Edits to a nanobody directed at a VOC domain-containing protein

The target was a VOC domain-containing protein from Actinomycetota: MTVQHVLAVVPVSDLENAREWYSRLFDRDPDNNPMPTLVEWQVLAGAWVQVFVDPERAGYAQVNLAVDDLDAAVADVAGRGVEVGETADANKGVRLAPIADPDGNVITLIGGFRPVYDEGR

The starting binder was a nanobody (VHH): QVQLVESGGGLVQPGGSLRLSCAASGFTFGYYIMNWYRQVPGQGLEWVTSIGLVGKARYADSVKGRFTVSRDNPKSTVSLQMNSLKPEDTGVYYCMALLNAYFGVGHWGQGTQVTVSS

The site spanned several target strands and neighbouring loops. The binder's CDR1 lay near target Gly85, Glu86 and Pro98. CDR2 gathered around target Tyr60 and the loop bearing target Asp103, while CDR3 met target Asn64 and a nonpolar patch formed by target Val94, Leu96 and Ile110.

Numbering is sequential along each chain and follows no antibody scheme, and residues belong to the binder unless assigned to the target. All structures and binding effects were computed and would need testing by experiment.

1. Serine in place of Tyr31, valine in place of Gly52 and histidine in place of Leu53 together gave much poorer predicted binding. Tyr31 had rested against target Gly85, Pro98 and Ala100, the Gly52 backbone had hydrogen-bonded to target Tyr60, and Leu53 had touched target Gly104 and Val106. The edited binder could not be placed reliably, so no contact or single edit could be blamed. The starting design remained the parent sequence, the best so far and the basis for the next round.

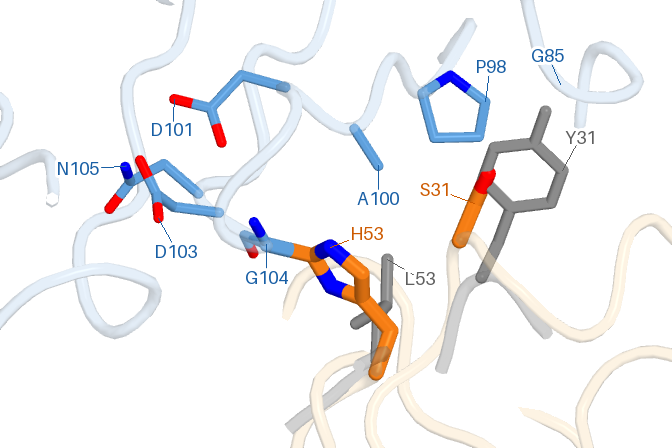
Serine in place of Tyr31 and histidine in place of Leu53 near target Pro98 and Gly104, with old side chains gray, new ones orange and target residues blue. Only one of the repeated predictions is pictured each time, with dashes for its possible hydrogen bonds; some don't hold up in repeat predictions, and the text doesn't count them.

2. The binder with isoleucine in place of Phe103 was predicted to grip the target less tightly. The CDR3 phenyl ring had covered target Val94, Leu96, Ile110 and Phe113, whereas isoleucine found no lasting partner, probably because the shorter, branched chain could not span this patch. A new hydrogen bond from Asn100 to target Thr108 did not compensate, and the edit was dropped.

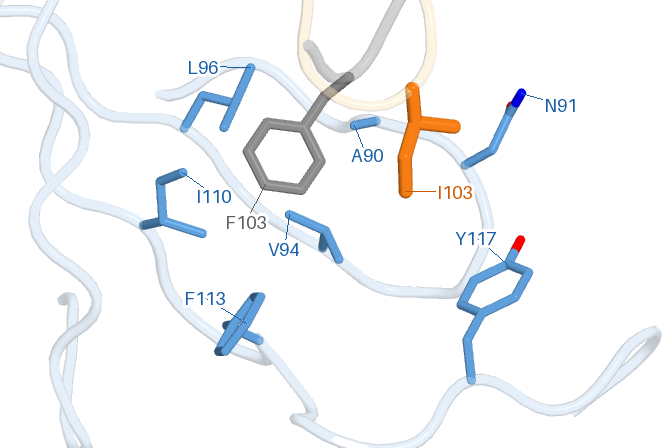
Isoleucine in place of Phe103, with target Val94, Leu96, Ile110 and Phe113.

3. With asparagine in place of Gly52, modelled affinity went up. This CDR2 position kept its backbone hydrogen bond to target Tyr60, and now also lay against that residue and hydrogen-bonded to the backbone of target Gly59 and Asp103. The amide apparently bridged two target loops where glycine had no side chain to offer. This design became the parent sequence.

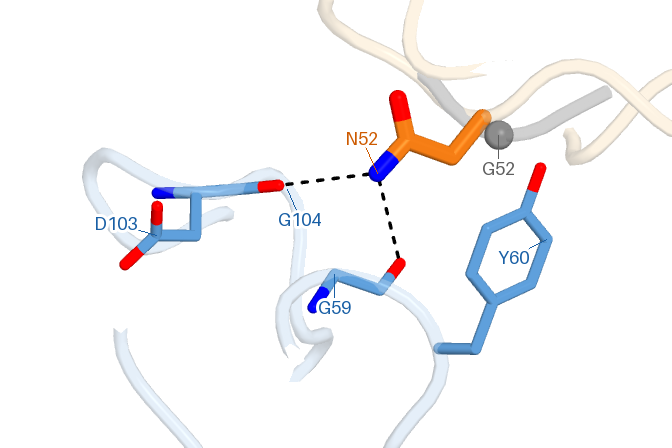
Asparagine in place of Gly52, with target Gly59, Tyr60 and Asp103.

4. With arginine in place of Asn100, interaction with the target was predicted to be disfavoured. In CDR3, asparagine had hydrogen-bonded to target Asn64 and touched target Leu96, but arginine only grazed target Gln62. Thr28, Leu99 and Phe103 also lost contacts, suggesting that the long, charged chain unsettled the wider interface. The edit was not kept.

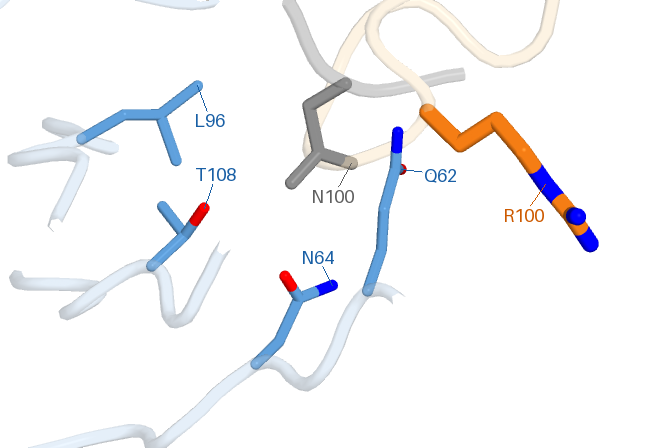
Arginine in place of Asn100, with target Gln62, Asn64 and Leu96.

5. The effect of phenylalanine in place of Tyr31, lysine in place of Val54 and arginine in place of Ala101 was improved computed engagement. Phe31 kept the contacts with target Gly85 and Pro98 and added target Glu83 and Val84. Lys54 lay along target Pro102 and Asp103, where valine had met target Asp103 and Gly104. Position 101 still only brushed target Gln62. Broader ring packing or added positive charge near an acidic surface may have helped, but no edit was isolated. All three entered the parent sequence.

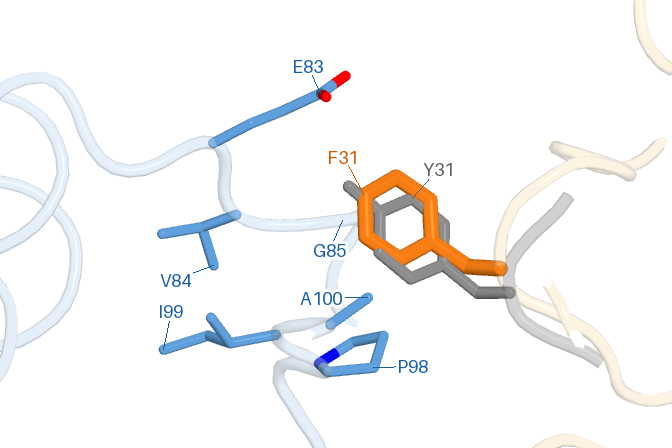
Phenylalanine in place of Tyr31, with target Glu83, Val84, Gly85 and Pro98.

6. With leucine in place of Thr28, asparagine in place of Lys54 and serine in place of Asn100, predicted binding worsened sharply. Leu28 touched target Glu86 without threonine's hydrogen bond, and Ser100 lost the bond to target Asn64. Asn54 exchanged lysine's packing for a hydrogen bond to the backbone of target Pro102. The lost polar bonds were a plausible cause, although the edits could not be separated. None was retained.

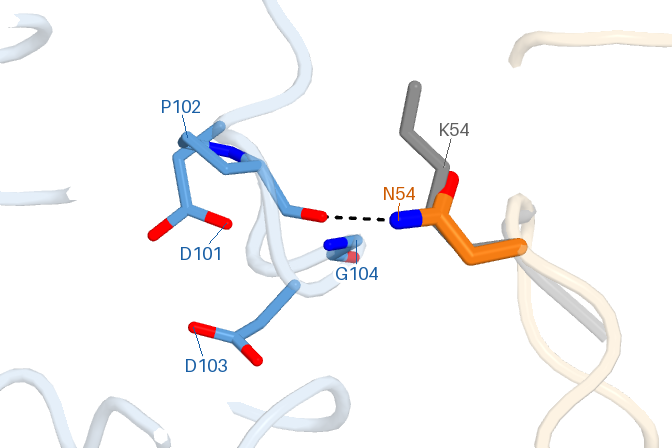
Asparagine in place of Lys54, with target Pro102 and Asp103.

7. Lysine in place of Gly30 left predicted binding essentially unaffected. Glycine had made no stable contact, while lysine formed a salt bridge from CDR1 to target Glu83. Such a pair may gain little once the cost of shedding water and restraining a flexible chain is paid. The parent sequence stood.

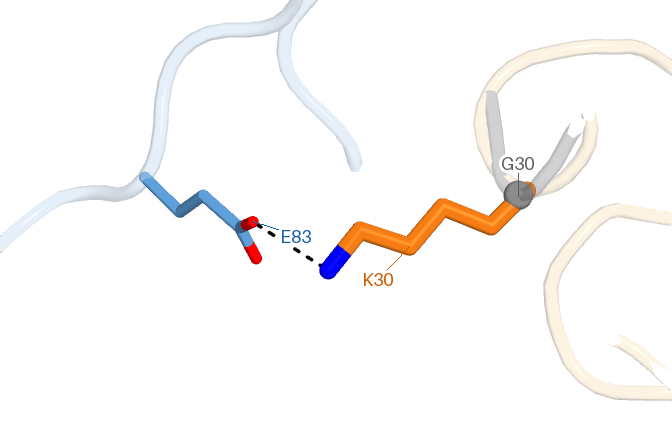
Lysine in place of Gly30, with target Glu83.

8. The binder with valine in place of Lys54, proline in place of Ala57 and aspartate in place of Gly104 was expected to grip about as tightly as the parent sequence. Val54 touched target Asp103 and Gly104, giving up target Pro102. Position 57 still skimmed target Tyr60, and binder position 104 remained without a regular partner. These positions seemed tolerant of the edits, though opposing effects could have cancelled. None was carried forward.

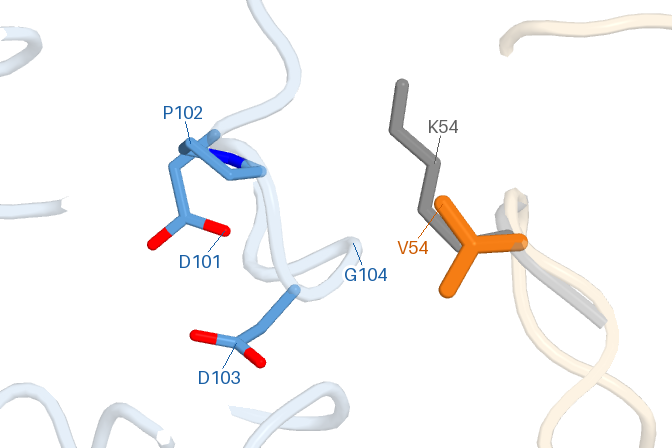
Valine in place of Lys54, with target Pro102, Asp103 and Gly104.

9. With serine in place of Arg58, computed affinity went down. Serine still touched target Tyr60, but Ile33 and Ser50 lost their hold on that residue, even as the Ala57 backbone gained a hydrogen bond to it. The long CDR2 arginine may have helped seat the tyrosine among its other partners. Arg58 was retained.

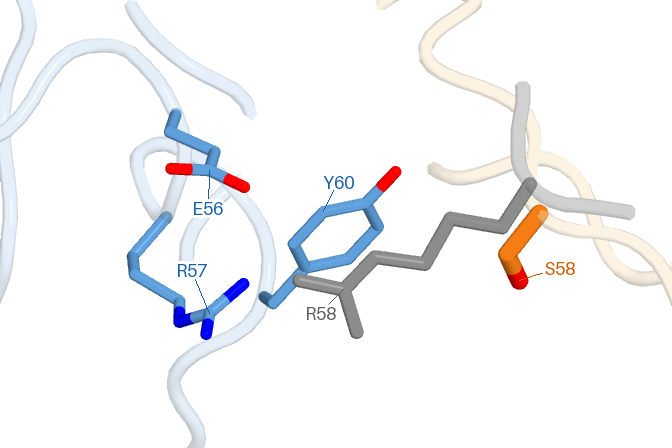
Serine in place of Arg58, with target Glu56, Arg57 and Tyr60.

10. With leucine in place of Thr28, alanine in place of Ile33 and lysine in place of Arg58, the modelled interaction was strongly disfavoured. Leu28 lay against target Gly85 and Glu86 but made no hydrogen bond. Lys58 still met target Tyr60, whereas Ala33 fell short of it and the backbones of Ser50 and Asn52 lost their bonds to it. Disruption around the tyrosine probably contributed, and the set was discarded.

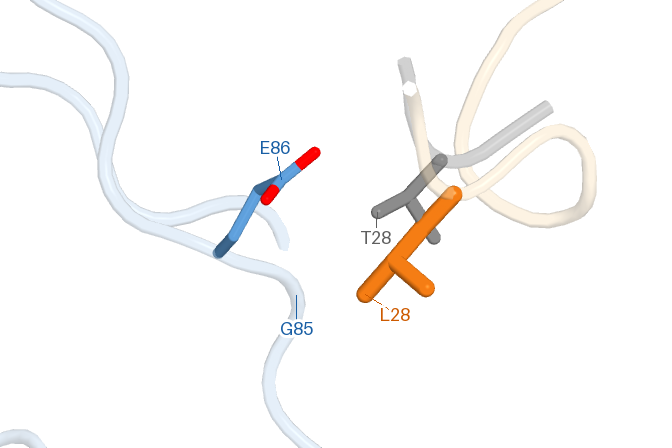
Leucine in place of Thr28, with target Gly85 and Glu86.

11. Proline in place of Phe103 gave predicted engagement comparable to that of the parent sequence. The contacts with target Val94, Leu96 and Ile110 gave way to packing and a backbone-to-backbone hydrogen bond with target Asn91. Meanwhile Tyr102 moved onto target Val94 and Leu96, which may have made up for the missing phenyl ring. The edit was not adopted.

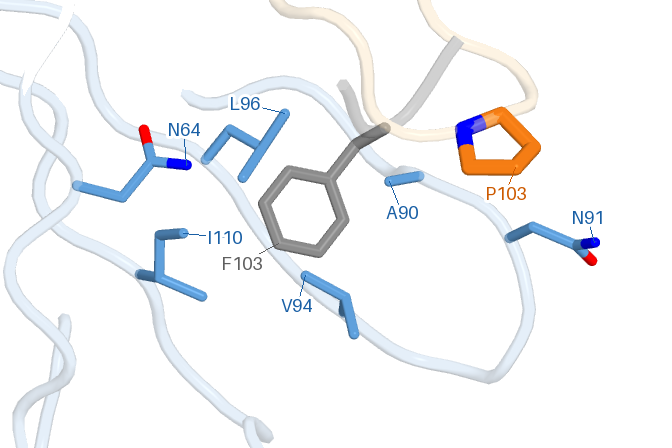
Proline in place of Phe103, with target Asn91, Val94, Leu96 and Ile110.

12. With aspartate in place of Thr28, predicted binding improved. Threonine had hydrogen-bonded to target Glu86; aspartate bonded to that residue's backbone and packed against it, while nearby Phe31 gained contact with target Ile99. A carboxylate is a good acceptor for a backbone amide, which may have outweighed repulsion between the two acidic side chains. The edit joined the parent sequence.

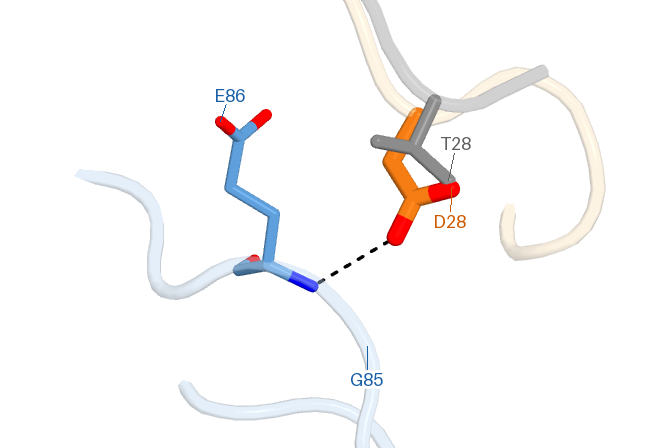
Aspartate in place of Thr28, with target Gly85 and Glu86.

13. Phenylalanine in place of Leu99 resulted in poorer computed binding. The CDR3 leucine had touched target Pro98, and the ring reached target Ala88 and Leu96 as well. However, Phe31 lost target Ile99, and Asp28 sat close to the like charge of target Glu86. The extra bulk may have shifted CDR1 unfavourably, and Leu99 was kept.

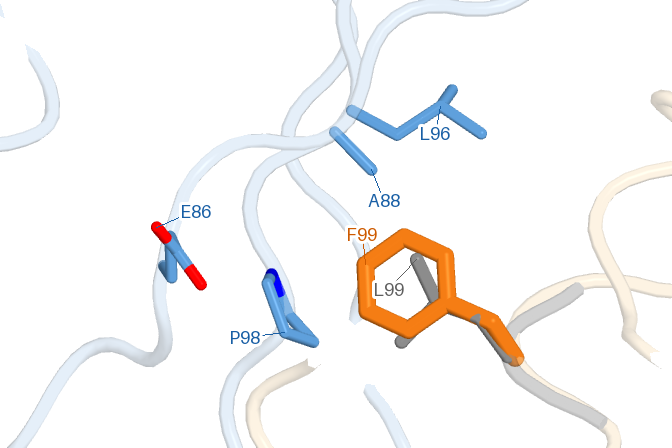
Phenylalanine in place of Leu99, with target Ala88, Leu96 and Pro98.

14. The binder with arginine in place of Phe103 was modelled as holding the target less tightly. Arginine left target Val94, Leu96 and Ile110 to lie against target Ala90 and Asn91, hydrogen-bonding to target Asn91 and Tyr117. Unlike in round 11, no neighbour took over the nonpolar patch, which probably explained why the new bonds were insufficient. The parent sequence was unchanged.

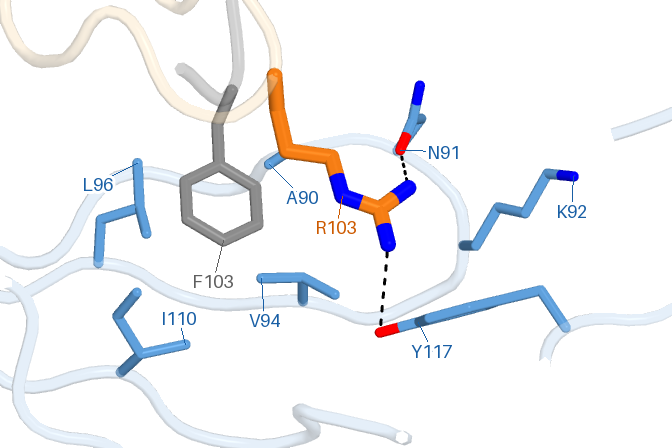
Arginine in place of Phe103, with target Asn91, Val94, Leu96 and Tyr117.

15. With tryptophan in place of Lys54, predicted affinity fell steeply. In the parent sequence, lysine had lain along target Pro102, Asp103 and Gly104. Tryptophan touched target Ala100, Asp103 and Gly104 and hydrogen-bonded to the backbone of target Asp101. These contacts did not explain so large a loss, although a bulky indole may suit this acidic loop poorly. The edit was dropped.

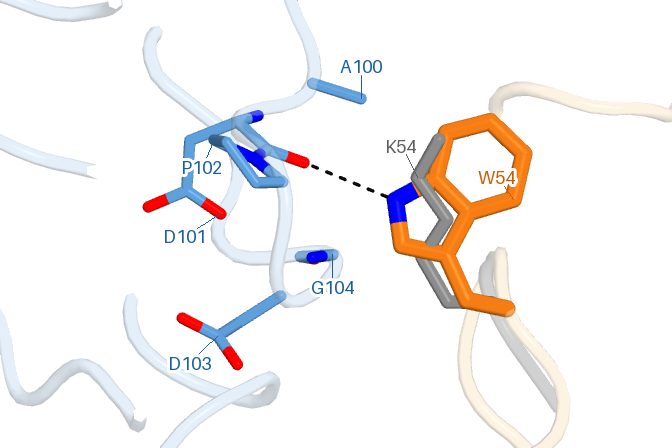
Tryptophan in place of Lys54, with target residues Ala100 to Gly104.

16. With methionine in place of both Phe27 and Phe31, and tyrosine in place of Asn100, the computed interaction was heavily disfavoured. Met27 lost a marginal contact with target Glu86. Met31 kept target Pro98 and Ile99 and added target Ala100, but released target Glu83, Val84 and Gly85. Tyr100 preserved the bond to target Asn64 and reached target Ile110, which Phe103 lost, while Asp28 lay near the charge of target Glu86. Altered CDR1 packing or crowding in CDR3 could have been responsible. None of the edits was kept.

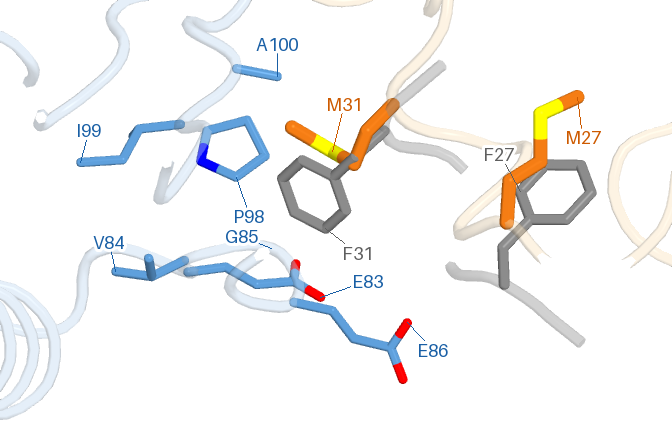
Methionine in place of Phe31 and Phe27, with target Glu83 to Glu86 and target Pro98.

17. The effect of proline in place of Ile33 was greatly reduced predicted engagement. Isoleucine had leaned on target Tyr60, whereas proline made no persistent contact. Leu53 lost target Val106 and Leu99 lost target Pro98, which Tyr32 now touched. Proline lacks a backbone amide hydrogen and may have distorted the end of CDR1 besides uncovering the target tyrosine. Ile33 stayed.

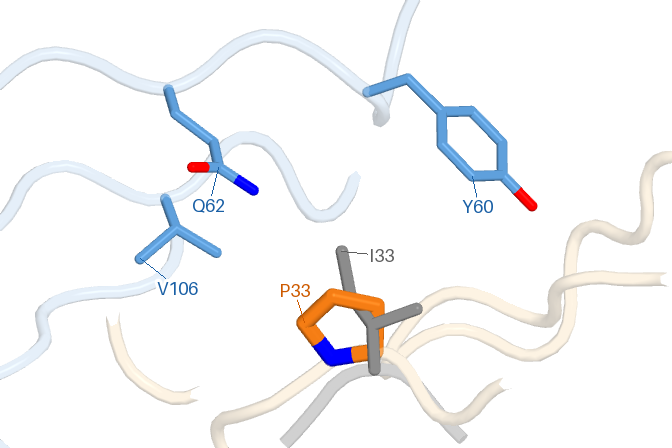
Proline in place of Ile33, with target Tyr60, Gln62 and Val106.

18. With arginine in place of Val105, modelled binding worsened. The CDR3 valine had sat against target Ala90 and Leu96, but arginine settled on no target residue. Phe103 also lost target Val94, and Phe31 lost target Ile99. A long, charged chain appeared ill suited to this small nonpolar surface, and the edit was not retained.

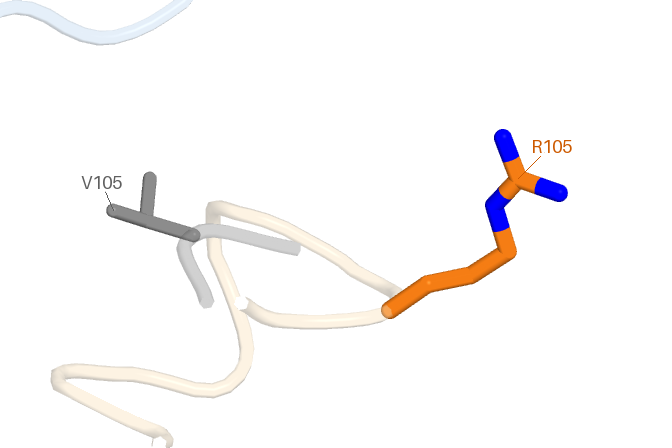
Arginine in place of Val105, with the previous binder superposed on the new pose.

The best design came from round 12 and carried Asp28, Phe31, Asn52, Lys54 and Arg101. It was predicted to bind far better than the starting nanobody, and its interface was modelled with confidence.

Its sequence was: QVQLVESGGGLVQPGGSLRLSCAASGFDFGFYIMNWYRQVPGQGLEWVTSINLKGKARYADSVKGRFTVSRDNPKSTVSLQMNSLKPEDTGVYYCMALLNRYFGVGHWGQGTQVTVSS

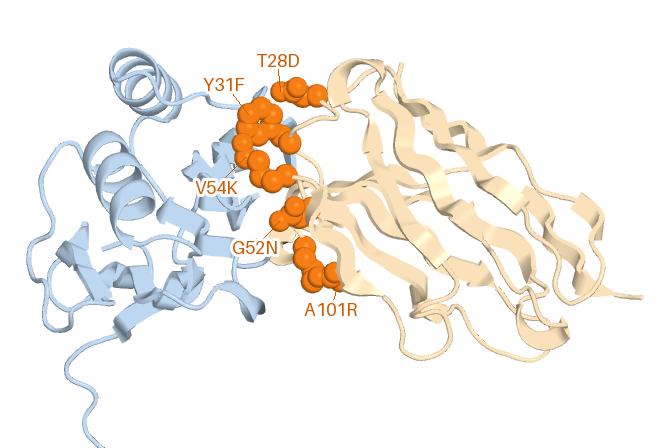
The whole final complex, with the target pale blue, the binder pale orange and side chains that differ from the start as orange spheres.

Overall, the predictions favoured a binder that enclosed target Tyr60 with Ile33, Ser50, Asn52, Lys56 and Arg58, combining side-chain packing with backbone hydrogen bonds. Both gains traced to single edits, Asn52 and Asp28, placed a short polar side chain where it could bond to the target backbone. Phenylalanine at position 31 appeared to suit the surface around target Gly85 and Pro98, although it was only tested alongside other edits. In CDR3, the predictions favoured leucine at 99, a compact amide at 100 facing target Asn64, and valine at 105. They also favoured an aromatic ring over target Val94 and Leu96, supplied by Phe103 or, comparably, by Tyr102 when proline occupied position 103.

The predictions argued against arginine at 100, 103 or 105, aromatic bulk at 54 or 99, proline at 33 and serine at 58. An added salt bridge or broader local packing was not enough in itself, and the favoured designs kept both target Tyr60 and the nonpolar patch covered.